# A Minibinder for a Bacillus Homing Endonuclease Domain

A tyrosine sits on a helix of the target, surrounded by positively charged lysines and arginines. The target is a DOD-type homing endonuclease domain-containing protein from Bacillus, and the binder is a helical miniprotein of 86 residues. All structures and binding effects here are computed, and none has been tested experimentally.

Target sequence: MTLKNLVNDFLKQYGEQKEEELKFYQCYKDDPKTLCYLVGWAKKSNGKTHPHQYRISTSVKSYLEKFLFENFNTIQKLTEFDDLLNLLVRIKGMKQLTAFDAATRIGVCFKLSPKKVYIHRGAYKGAKVLLGNKIRGRNFLYMHELPPELQTLTPLQAEDFLCIYKDDFLKMGIPTKSCYVESQTKTTICYNQ

Starting binder: NEQEEEDNRAAKEIVELLEKIRDNPEFKYDFEEELERAIELLKEGKFDQEEFNLIQFVVFEVSELFEAAGYKEEYDALEDAWDGLQ

Co-folded model of the target and the binder:
């Protein structure tokens, strides 16, 4: 199994799914009241709440809905995804992933999308396996830092790919051992060292 | 409020797991200063973006230590608690 084969498998199994769900929000581009509700309360096209947002209090969700609506004109004039993200992360009680997910959902209505791969917990493991220690302490990667096979993906797809296939990378014989990582500790278990 | 209580609970769980690494000499790592700082920040409950990034780095590295050691319960607990904080 090659990295290219895994990318092709990802696109076949998951590529349309994420895109279809984001199109759901685009349908409400001209209905700000409904759009801000759906984004603020993290509603899926099936009416259920996105899994990562079930832990967010109703007060925070309600405030996010109100904030998005009150700032709708400002948001629609933004030209960079990072400006949208920064606007949302400053909301009191707002968490980083919640802000990111809300930004991706409302941003699709205004042609705002991530330009770099934001490394959330699941993607960190995959990125570290593929890229080694150079991702240590990084919160994002530029697309040009990825292996060529991944550069055909969007940043959102790349994040998902890194998370979904993290365990398969080890099976491909990709050296996790530029593993000077493990031998870099001052207390390594190296023999006679 | 409800959100603040959940956040405090998540931070407390993360601190306990980080302290388990710090207090167990069998774990070998090279981020002792970052680990102590992350524990301090989580106990304070207030941190800016750079401080959040440091906590995230520590959590991700500690998660790998638990996984490599076969500490599945701690690995799962840390992922769950981090999900509540991010």
């Amino acid at each position: 199994m090659t990295l290219k084969n895994l990318v092709n498998d990802f696109l076949k199994q998951y590529g349309e799914q994420k895109e279809e769900e984001l199109k759901f929000y685009q349908c409400y581009k001209d209905d700000p009241k409904t759009l801000c509700y759906l984004v603020g309360w993290a509603k899926k096209s099936n009416g259920k709440t996105h899994p990562h947002q079930y832990r967010i209090s109703t007060s925070v969700k309600s405030y996010l809905e109100k904030f998005l609506f009150e700032n709708f004109n400002t948001i629609q004039k933004l030209t960079e995804f990072d400006d949208l993200l920064n606007l949302l992360v400053r909301i009191k009680g707002m968490k980083q992933l919640t802000a990111f997910d809300a930004a991706t959902r409302i941003g699709v209505c205004f042609k705002l999308s991530p330009k770099k791969v934001y490394i959330h917990r699941g993607a960190y493991k995959g990125a570290k396996v593929l890229l080694g220690n150079k991702i240590r302490g990084r919160n994002f990667l530029y697309m040009h830092e990825l292996p060529p096979e991944l550069q055909t993906l969007t940043p959102l797809q790349a994040e998902d790919f890194l998370c979904i296939y993290k365990d398969d990378f080890l099976k491909m014989g990709i050296p996790t051992k530029s593993c000077y990582v493990e031998s870099q500790t001052k207390t390594t278990i190296c023999y006679n060292q | 409020n409800e959100q603040e209580e959940e956040d405090n609970r998540a931070a407390k769980e993360i601190v306990e797991l980080l302290e388990k690494i710090r207090d167990n000499p069998e774990f070998k790592y090279d981020f002792e200063e970052e680990l102590e700082r992350a524990i301090e920040l989580l106990k304070e409950g207030k941190f800016d973006q750079e401080e959040f990034n440091l906590i995230q780095f520590v959590v991700f590295e500690v998660s790998e230590l638990f996984e490599a050691a076969g500490y599945k319960e701690e690995y799962d607990a840390l992922e769950d608690a981090w999900d509540g904080l991010q």

Each design mutates the reference, which is the best binder so far, and is compared with it.

## Design 1

Problem: Binder Glu61, on helix 3, hydrogen-bonds to target Tyr124 and forms salt bridges with target Lys128 and Arg136. The binder's terminal Gln86 makes backbone hydrogen bonds with target Gln96 and Leu97. Do Glu61→Arg and Gln86→Glu damage the interface?

Solution: Yes, predicted binding suffers, and no reliable pose emerges. Arginine probably repels the positive partners of glutamate, though either mutation could contribute.

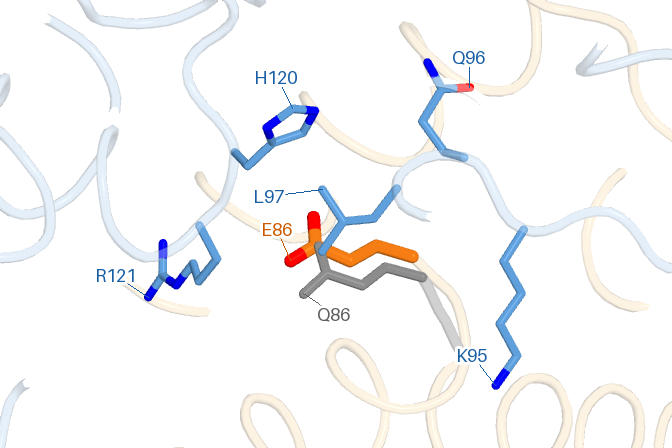
Gln86→Glu near target Gln96 and Leu97, with the old side chain gray, the new one orange and target residues blue. Only one of the repeated predictions is pictured each time, with dashes for its possible hydrogen bonds; the text goes by what most predictions agree on, which may be fewer bonds.

## Design 2

Problem: Glu61→Gln removes that same charge, while Glu67→Leu replaces a helix 3 residue paired with target Lys125. What is your verdict: help, hindrance or neither?

Solution: A large predicted hindrance, leaving the binder's placement uncertain. Removing two acids that face a positive surface is the likely cause.

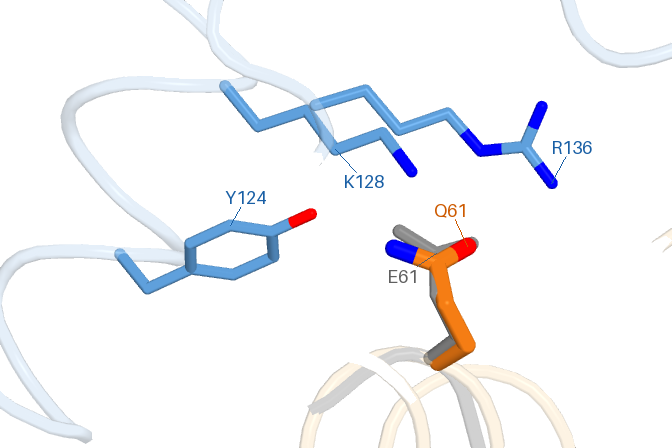
Glu61→Gln, overlaid on the reference pose, with target Tyr124, Lys128 and Arg136.

## Design 3

Problem: Binder Lys28 lies in a loop without lasting target contact. Choose a label for Lys28→Tyr plus Glu61→Arg, which reverses the charge facing target Lys128 and Arg136: beneficial, detrimental or neutral.

Solution: Strongly detrimental in the model, with no dependable pose. Suspicion falls on the charge reversal shared with Design 1.

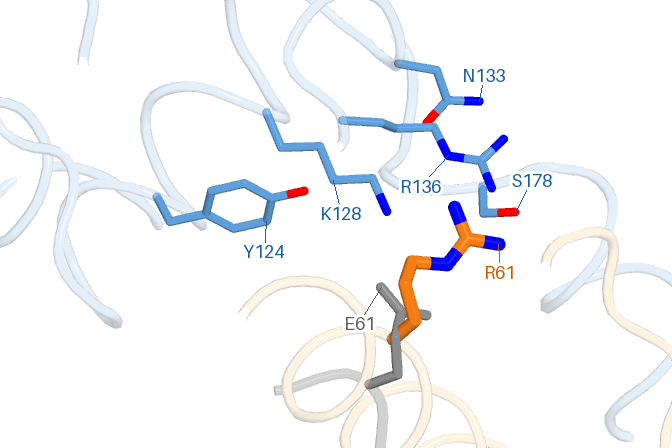
Glu61→Arg with target Tyr124, Lys128 and Arg136.

## Design 4

Problem: Binder Asp83, on helix 4, hydrogen-bonds to target His52 and pairs with target Arg55. Does Asp83→Glu improve complementarity?

Solution: No, predicted binding is about unchanged. The longer acid only grazes both partners, suggesting that those bonds contribute little.

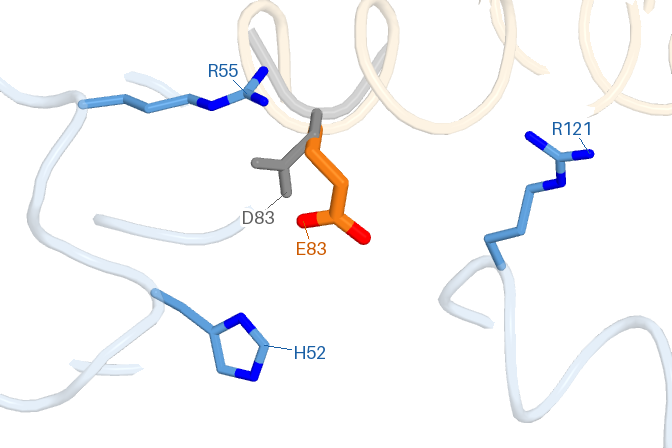
Asp83→Glu with target His52, Arg55 and Arg121.

## Design 5

Problem: Binder Phe57, on helix 3, rests against target Arg136 and Gly137. Can you tell whether Phe57→Tyr harms the interface?

Solution: Binding likely holds, and the reference stays. Tyrosine keeps the packing and adds a hydrogen bond to target Arg136, perhaps offset by binder Asp83 losing its bonds.

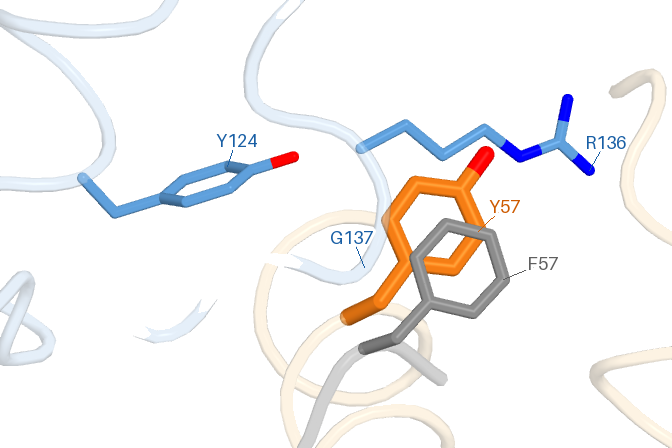
Phe57→Tyr with target Arg136 and Gly137.

## Design 6

Problem: Binder Phe60, on helix 3, lies against target His120, Arg121 and Tyr124. Is Phe60→Trp a help, a hindrance or neither?

Solution: A predicted help, and this becomes the reference. Tryptophan meets the same residues, plausibly filling the space more fully. The binder also shifts: its Glu13 pairs with target Arg55 as its Asp83 lets go.

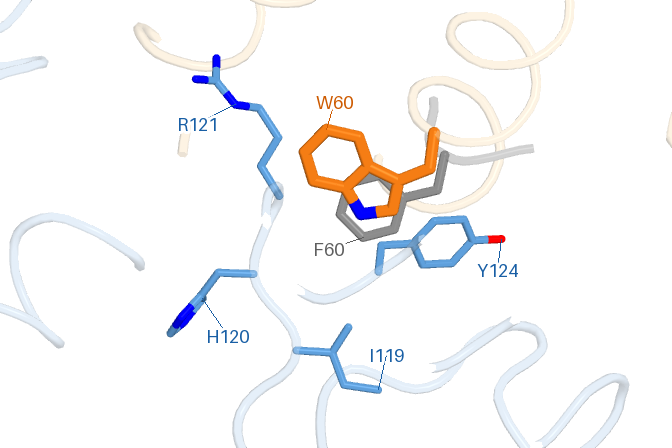
Phe60→Trp with target His120, Arg121 and Tyr124.

## Design 7

Problem: Binder Glu67 now only brushes target Lys125. Is Glu67→Asp beneficial, detrimental or neutral?

Solution: Neutral, by prediction. Aspartate keeps the charge and the faint contact, so shortening the side chain probably costs little.

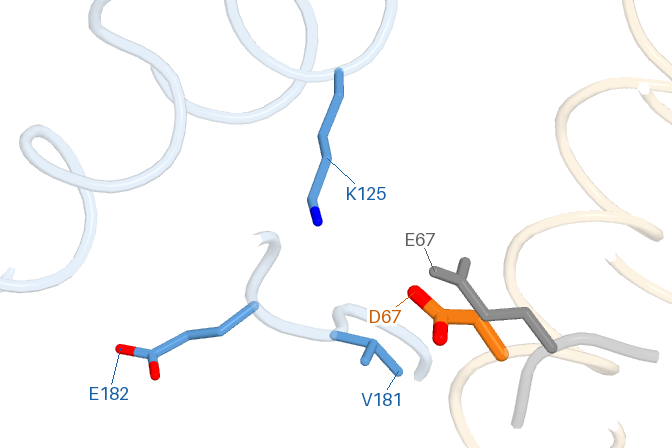
Glu67→Asp near target Lys125.

## Design 8

Problem: Binder Gln56, on helix 3, sits in light contact with target Ile119 and Asn139. Does Gln56→His improve the fit?

Solution: No, predicted binding worsens sharply, and the model cannot place the binder confidently. Such light contacts do not explain the loss, though a rigid ring may fit poorly where a flexible amide sits.

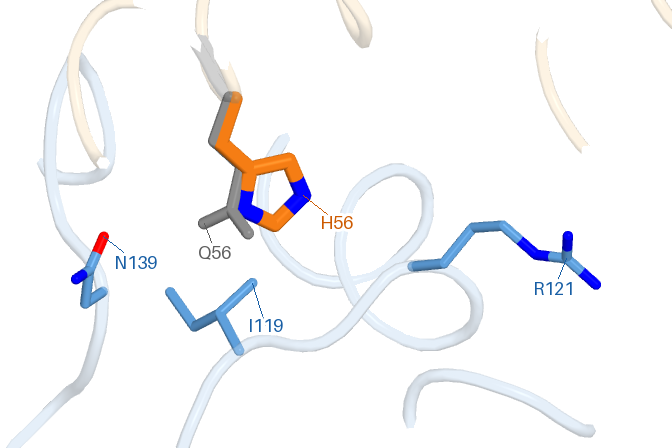
Gln56→His, overlaid on the reference pose, with target Ile119 and Asn139.

## Design 9

Problem: On helix 3, binder Phe52 leans on target Gln96, and binder Glu64 pairs with target Lys128. Do Phe52→Tyr and Glu64→Met damage the interface?

Solution: No, they likely benefit binding, and both join Trp60 in the reference. Tyrosine keeps the old contact, while methionine lies against target Tyr124 and Lys125. The pose shifts, and binder Glu61 gains a hydrogen bond to target Tyr191. Added packing may explain the gain, but this comparison cannot separate the mutations.

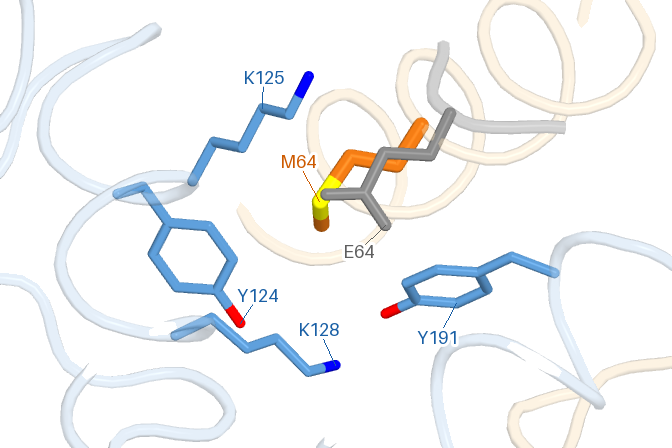
Glu64→Met with target Tyr124, Lys125 and Lys128.

## Design 10

Problem: Binder Met64 covers parts of target Tyr124 and Lys125. How would you judge Met64→Glu: help, hindrance or neither?

Solution: A predicted hindrance, so methionine stays. The salt bridge to target Lys128 returns, but the binder moves and its Glu13 loses target Arg55. With tryptophan at binder position 60, packing here appears more valuable than the ion pair.

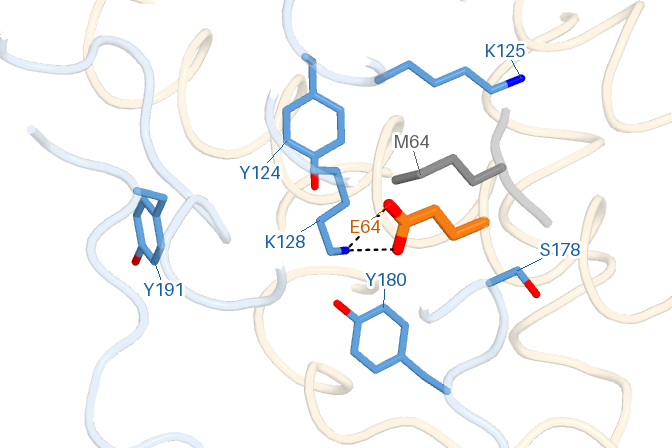
Met64→Glu with target Tyr124, Lys125 and Lys128.

## Design 11

Problem: Binder Ala10, on helix 1, just reaches target Arg55, and binder Asp83 grazes target His52 and Arg121. Which label suits Ala10→Gln plus Asp83→Lys: beneficial, detrimental or neutral?

Solution: Detrimental, the model predicts. Both new residues merely skim target Arg55, which loses its salt bridge to binder Glu13 as the pose shifts. Charge repulsion or crowding could be responsible.

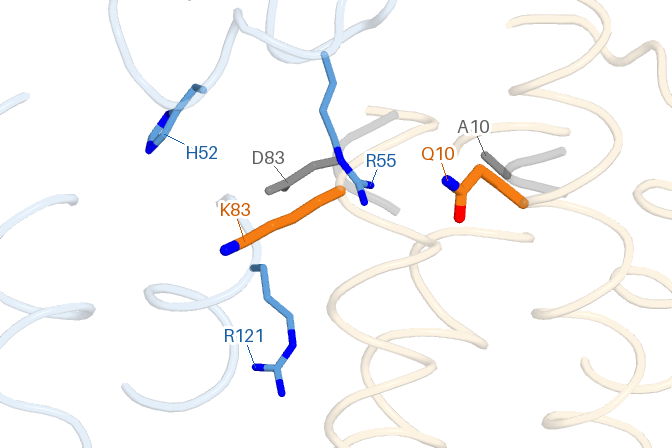
Asp83→Lys and Ala10→Gln with target His52, Arg55 and Arg121.

## Design 12

Problem: Binder Glu26, in a loop, has no persistent target contact, whereas binder Glu61 bonds with target Tyr124, Lys128 and Tyr191. Do Glu26→Lys and Glu61→Pro improve complementarity?

Solution: No, predicted binding is much worse, without a trustworthy pose. Proline removes the acid and may also distort helix 3, although it is not tested alone.

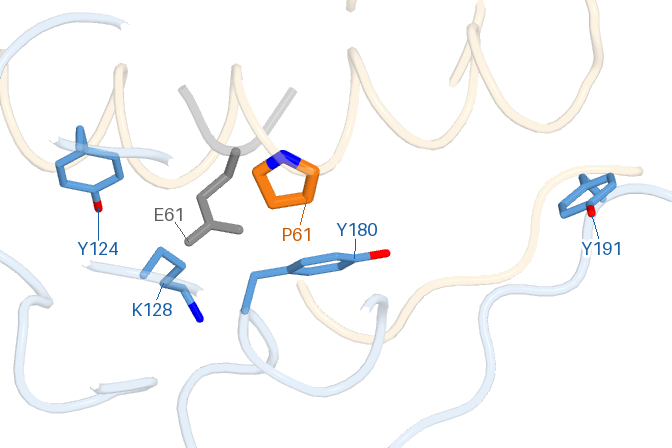
Glu61→Pro with target Tyr124, Lys128 and Tyr191.

## Design 13

Problem: Binder Glu2, on helix 1, touches target Ser57, and binder Glu61 holds the same polar network. Would Glu2→Thr with Glu61→Trp damage the interface?

Solution: Yes, binding likely suffers badly, and no convincing pose is found. Tryptophan is bulky and cannot form a salt bridge, so loss of the acid at 61 is again the leading suspect.

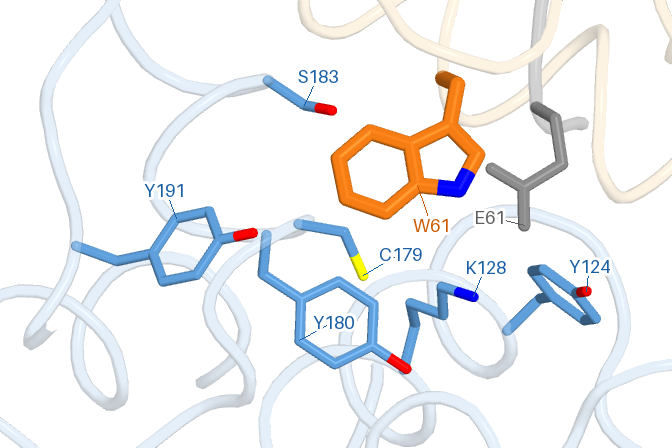
Glu61→Trp with target Tyr124, Lys128 and Tyr191.

## Design 14

Problem: In the current reference, binder Glu67 pairs with target Lys125 but also approaches the like-charged target Asp167. Does Glu67→Asp help, hinder or do neither here?

Solution: Neither, really, in the prediction. The salt bridge disappears and the like charge remains close, suggesting that this bridge matters little.

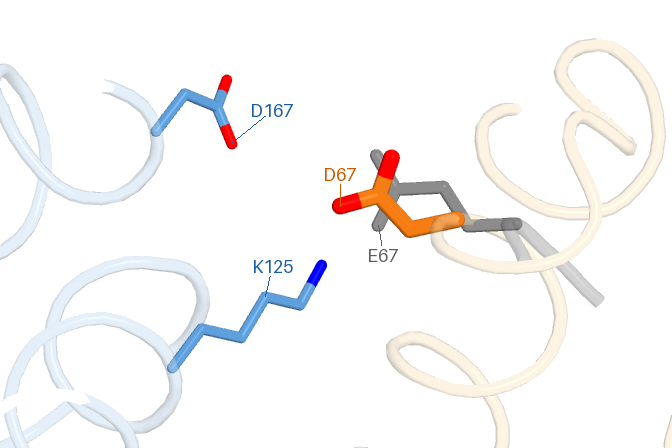
Glu67→Asp with target Lys125 and Asp167.

## Design 15

Problem: Binder Gln3, on helix 1, hydrogen-bonds to the backbone and side chain of target Ser57 and packs against it and target Val60. Label Gln3→Glu beneficial, detrimental or neutral.

Solution: Detrimental to predicted binding. Packing survives, but the hydrogen bonds vanish and the pose shifts. Glutamate lacks the amide's hydrogen-bond donor, which this spot probably needs.

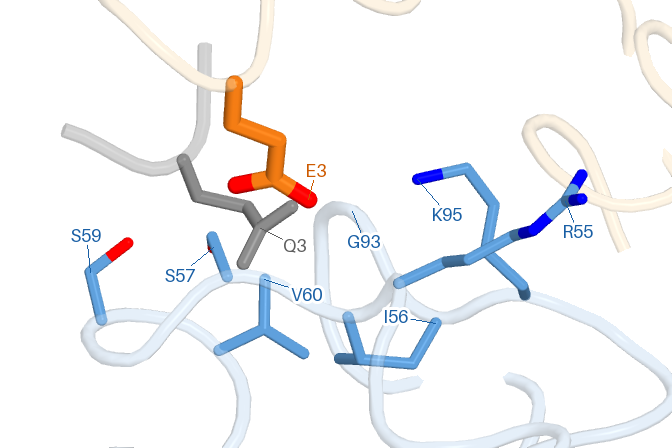
Gln3→Glu with target Ser57 and Val60.

## Design 16

Problem: Binder Phe57 rests on target Arg136 and Gly137, while binder Ala68, also on helix 3, makes no regular target contact. Do Phe57→Tyr and Ala68→Met improve the fit?

Solution: No, predicted binding worsens. Tyrosine hydrogen-bonds to target Arg136 and methionine reaches target Tyr180 and Tyr191, but the binder shifts and its Asp30 and Asn53 lose hydrogen bonds. Tyrosine alone is neutral in Design 5, which points tentatively to methionine, though the reference differs.

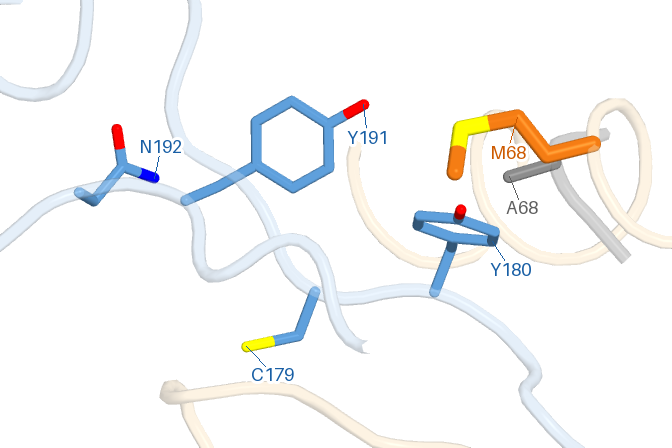
Ala68→Met with target Tyr180 and Tyr191.

## Design 17

Problem: Binder Tyr52 lays its ring against target Gln96. Does Tyr52→Asp hurt the interface?

Solution: Yes, binding is expected to suffer. Aspartate still touches target Gln96 and even hydrogen-bonds to it, but binder Gln86 loses its backbone bond there. A broad ring probably supports this patch better than a small acid.

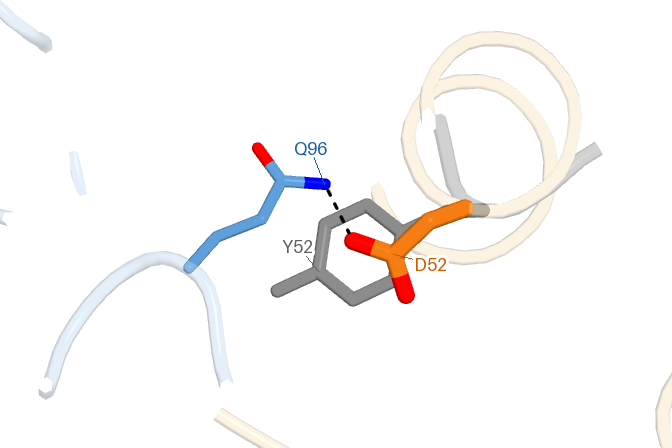
Tyr52→Asp with target Gln96.

## Design 18

Problem: Binder Trp60 contacts target Ile119, His120, Arg121 and Tyr124, and binder Met64 contacts target Tyr124 and Lys125. What is your verdict on Trp60→Arg with Met64→Glu: help, hindrance or neither?

Solution: A large predicted help, and both are kept. Arginine packs against target Tyr124 and hydrogen-bonds to the backbones of target Ile119 and Arg138. In the shifted pose, binder Glu64 pairs with target Lys128, and binder Glu61 with target Arg136. Because Met64→Glu alone is unfavorable in Design 10, the gain appears to depend on arginine. Its long side chain probably reaches backbone carbonyls that the rings leave unsatisfied, despite the positive surroundings.

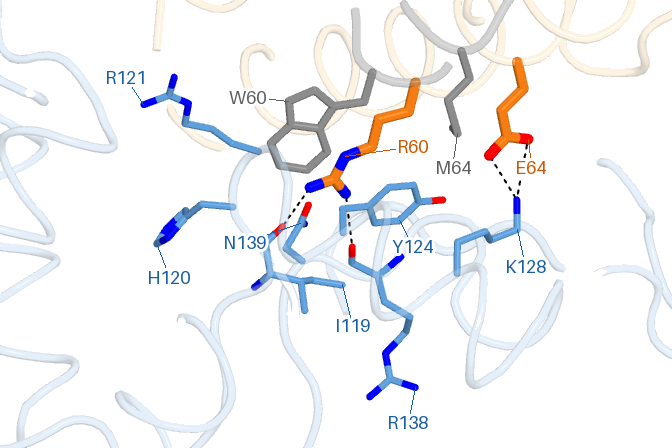
Trp60→Arg and Met64→Glu with target Ile119, Tyr124, Lys128 and Arg138.

## What the Target Wants

Design 18 is the best overall, with a confidently modeled interface and far better predicted binding than the start. Its net mutations are Phe52→Tyr and Phe60→Arg.

Final binder: NEQEEEDNRAAKEIVELLEKIRDNPEFKYDFEEELERAIELLKEGKFDQEEYNLIQFVVREVSELFEAAGYKEEYDALEDAWDGLQ

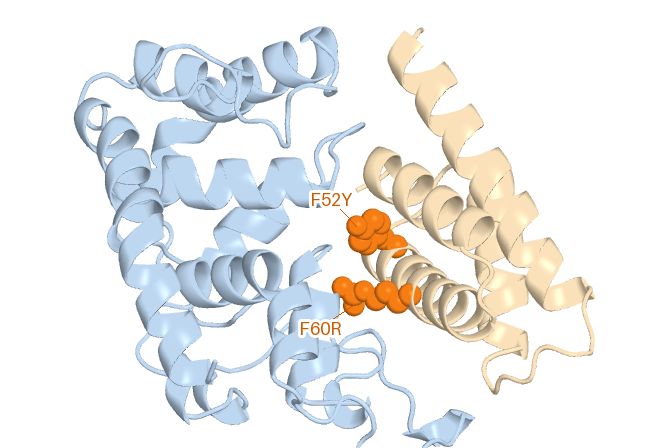
The final complex, with the target pale blue, the binder pale orange and side chains that differ from the start as orange spheres.

The predictions favor an interface carried by binder helix 3. Position 60 does best with arginine, which combines packing on target Tyr124 with backbone hydrogen bonds. Glutamate appears important at 61, facing target Arg136: every design replacing it loses a reliable pose, although each carries a second mutation. At 64, methionine is preferred beside Trp60, while glutamate works beside Arg60, where methionine is untested.

The models also favor aromatic rings at binder positions 52 and 57, against target Gln96 and Arg136, and glutamines at 3 and 56, bonding to target Ser57 and Asn139. Either acid is tolerated at binder positions 67 and 83.

They argue against removing the charge at binder position 61, placing histidine at 56, or putting acids at 3 or 52. Extra contacts, such as those of binder Met68, deserve caution when they come with a shifted pose and lost hydrogen bonds.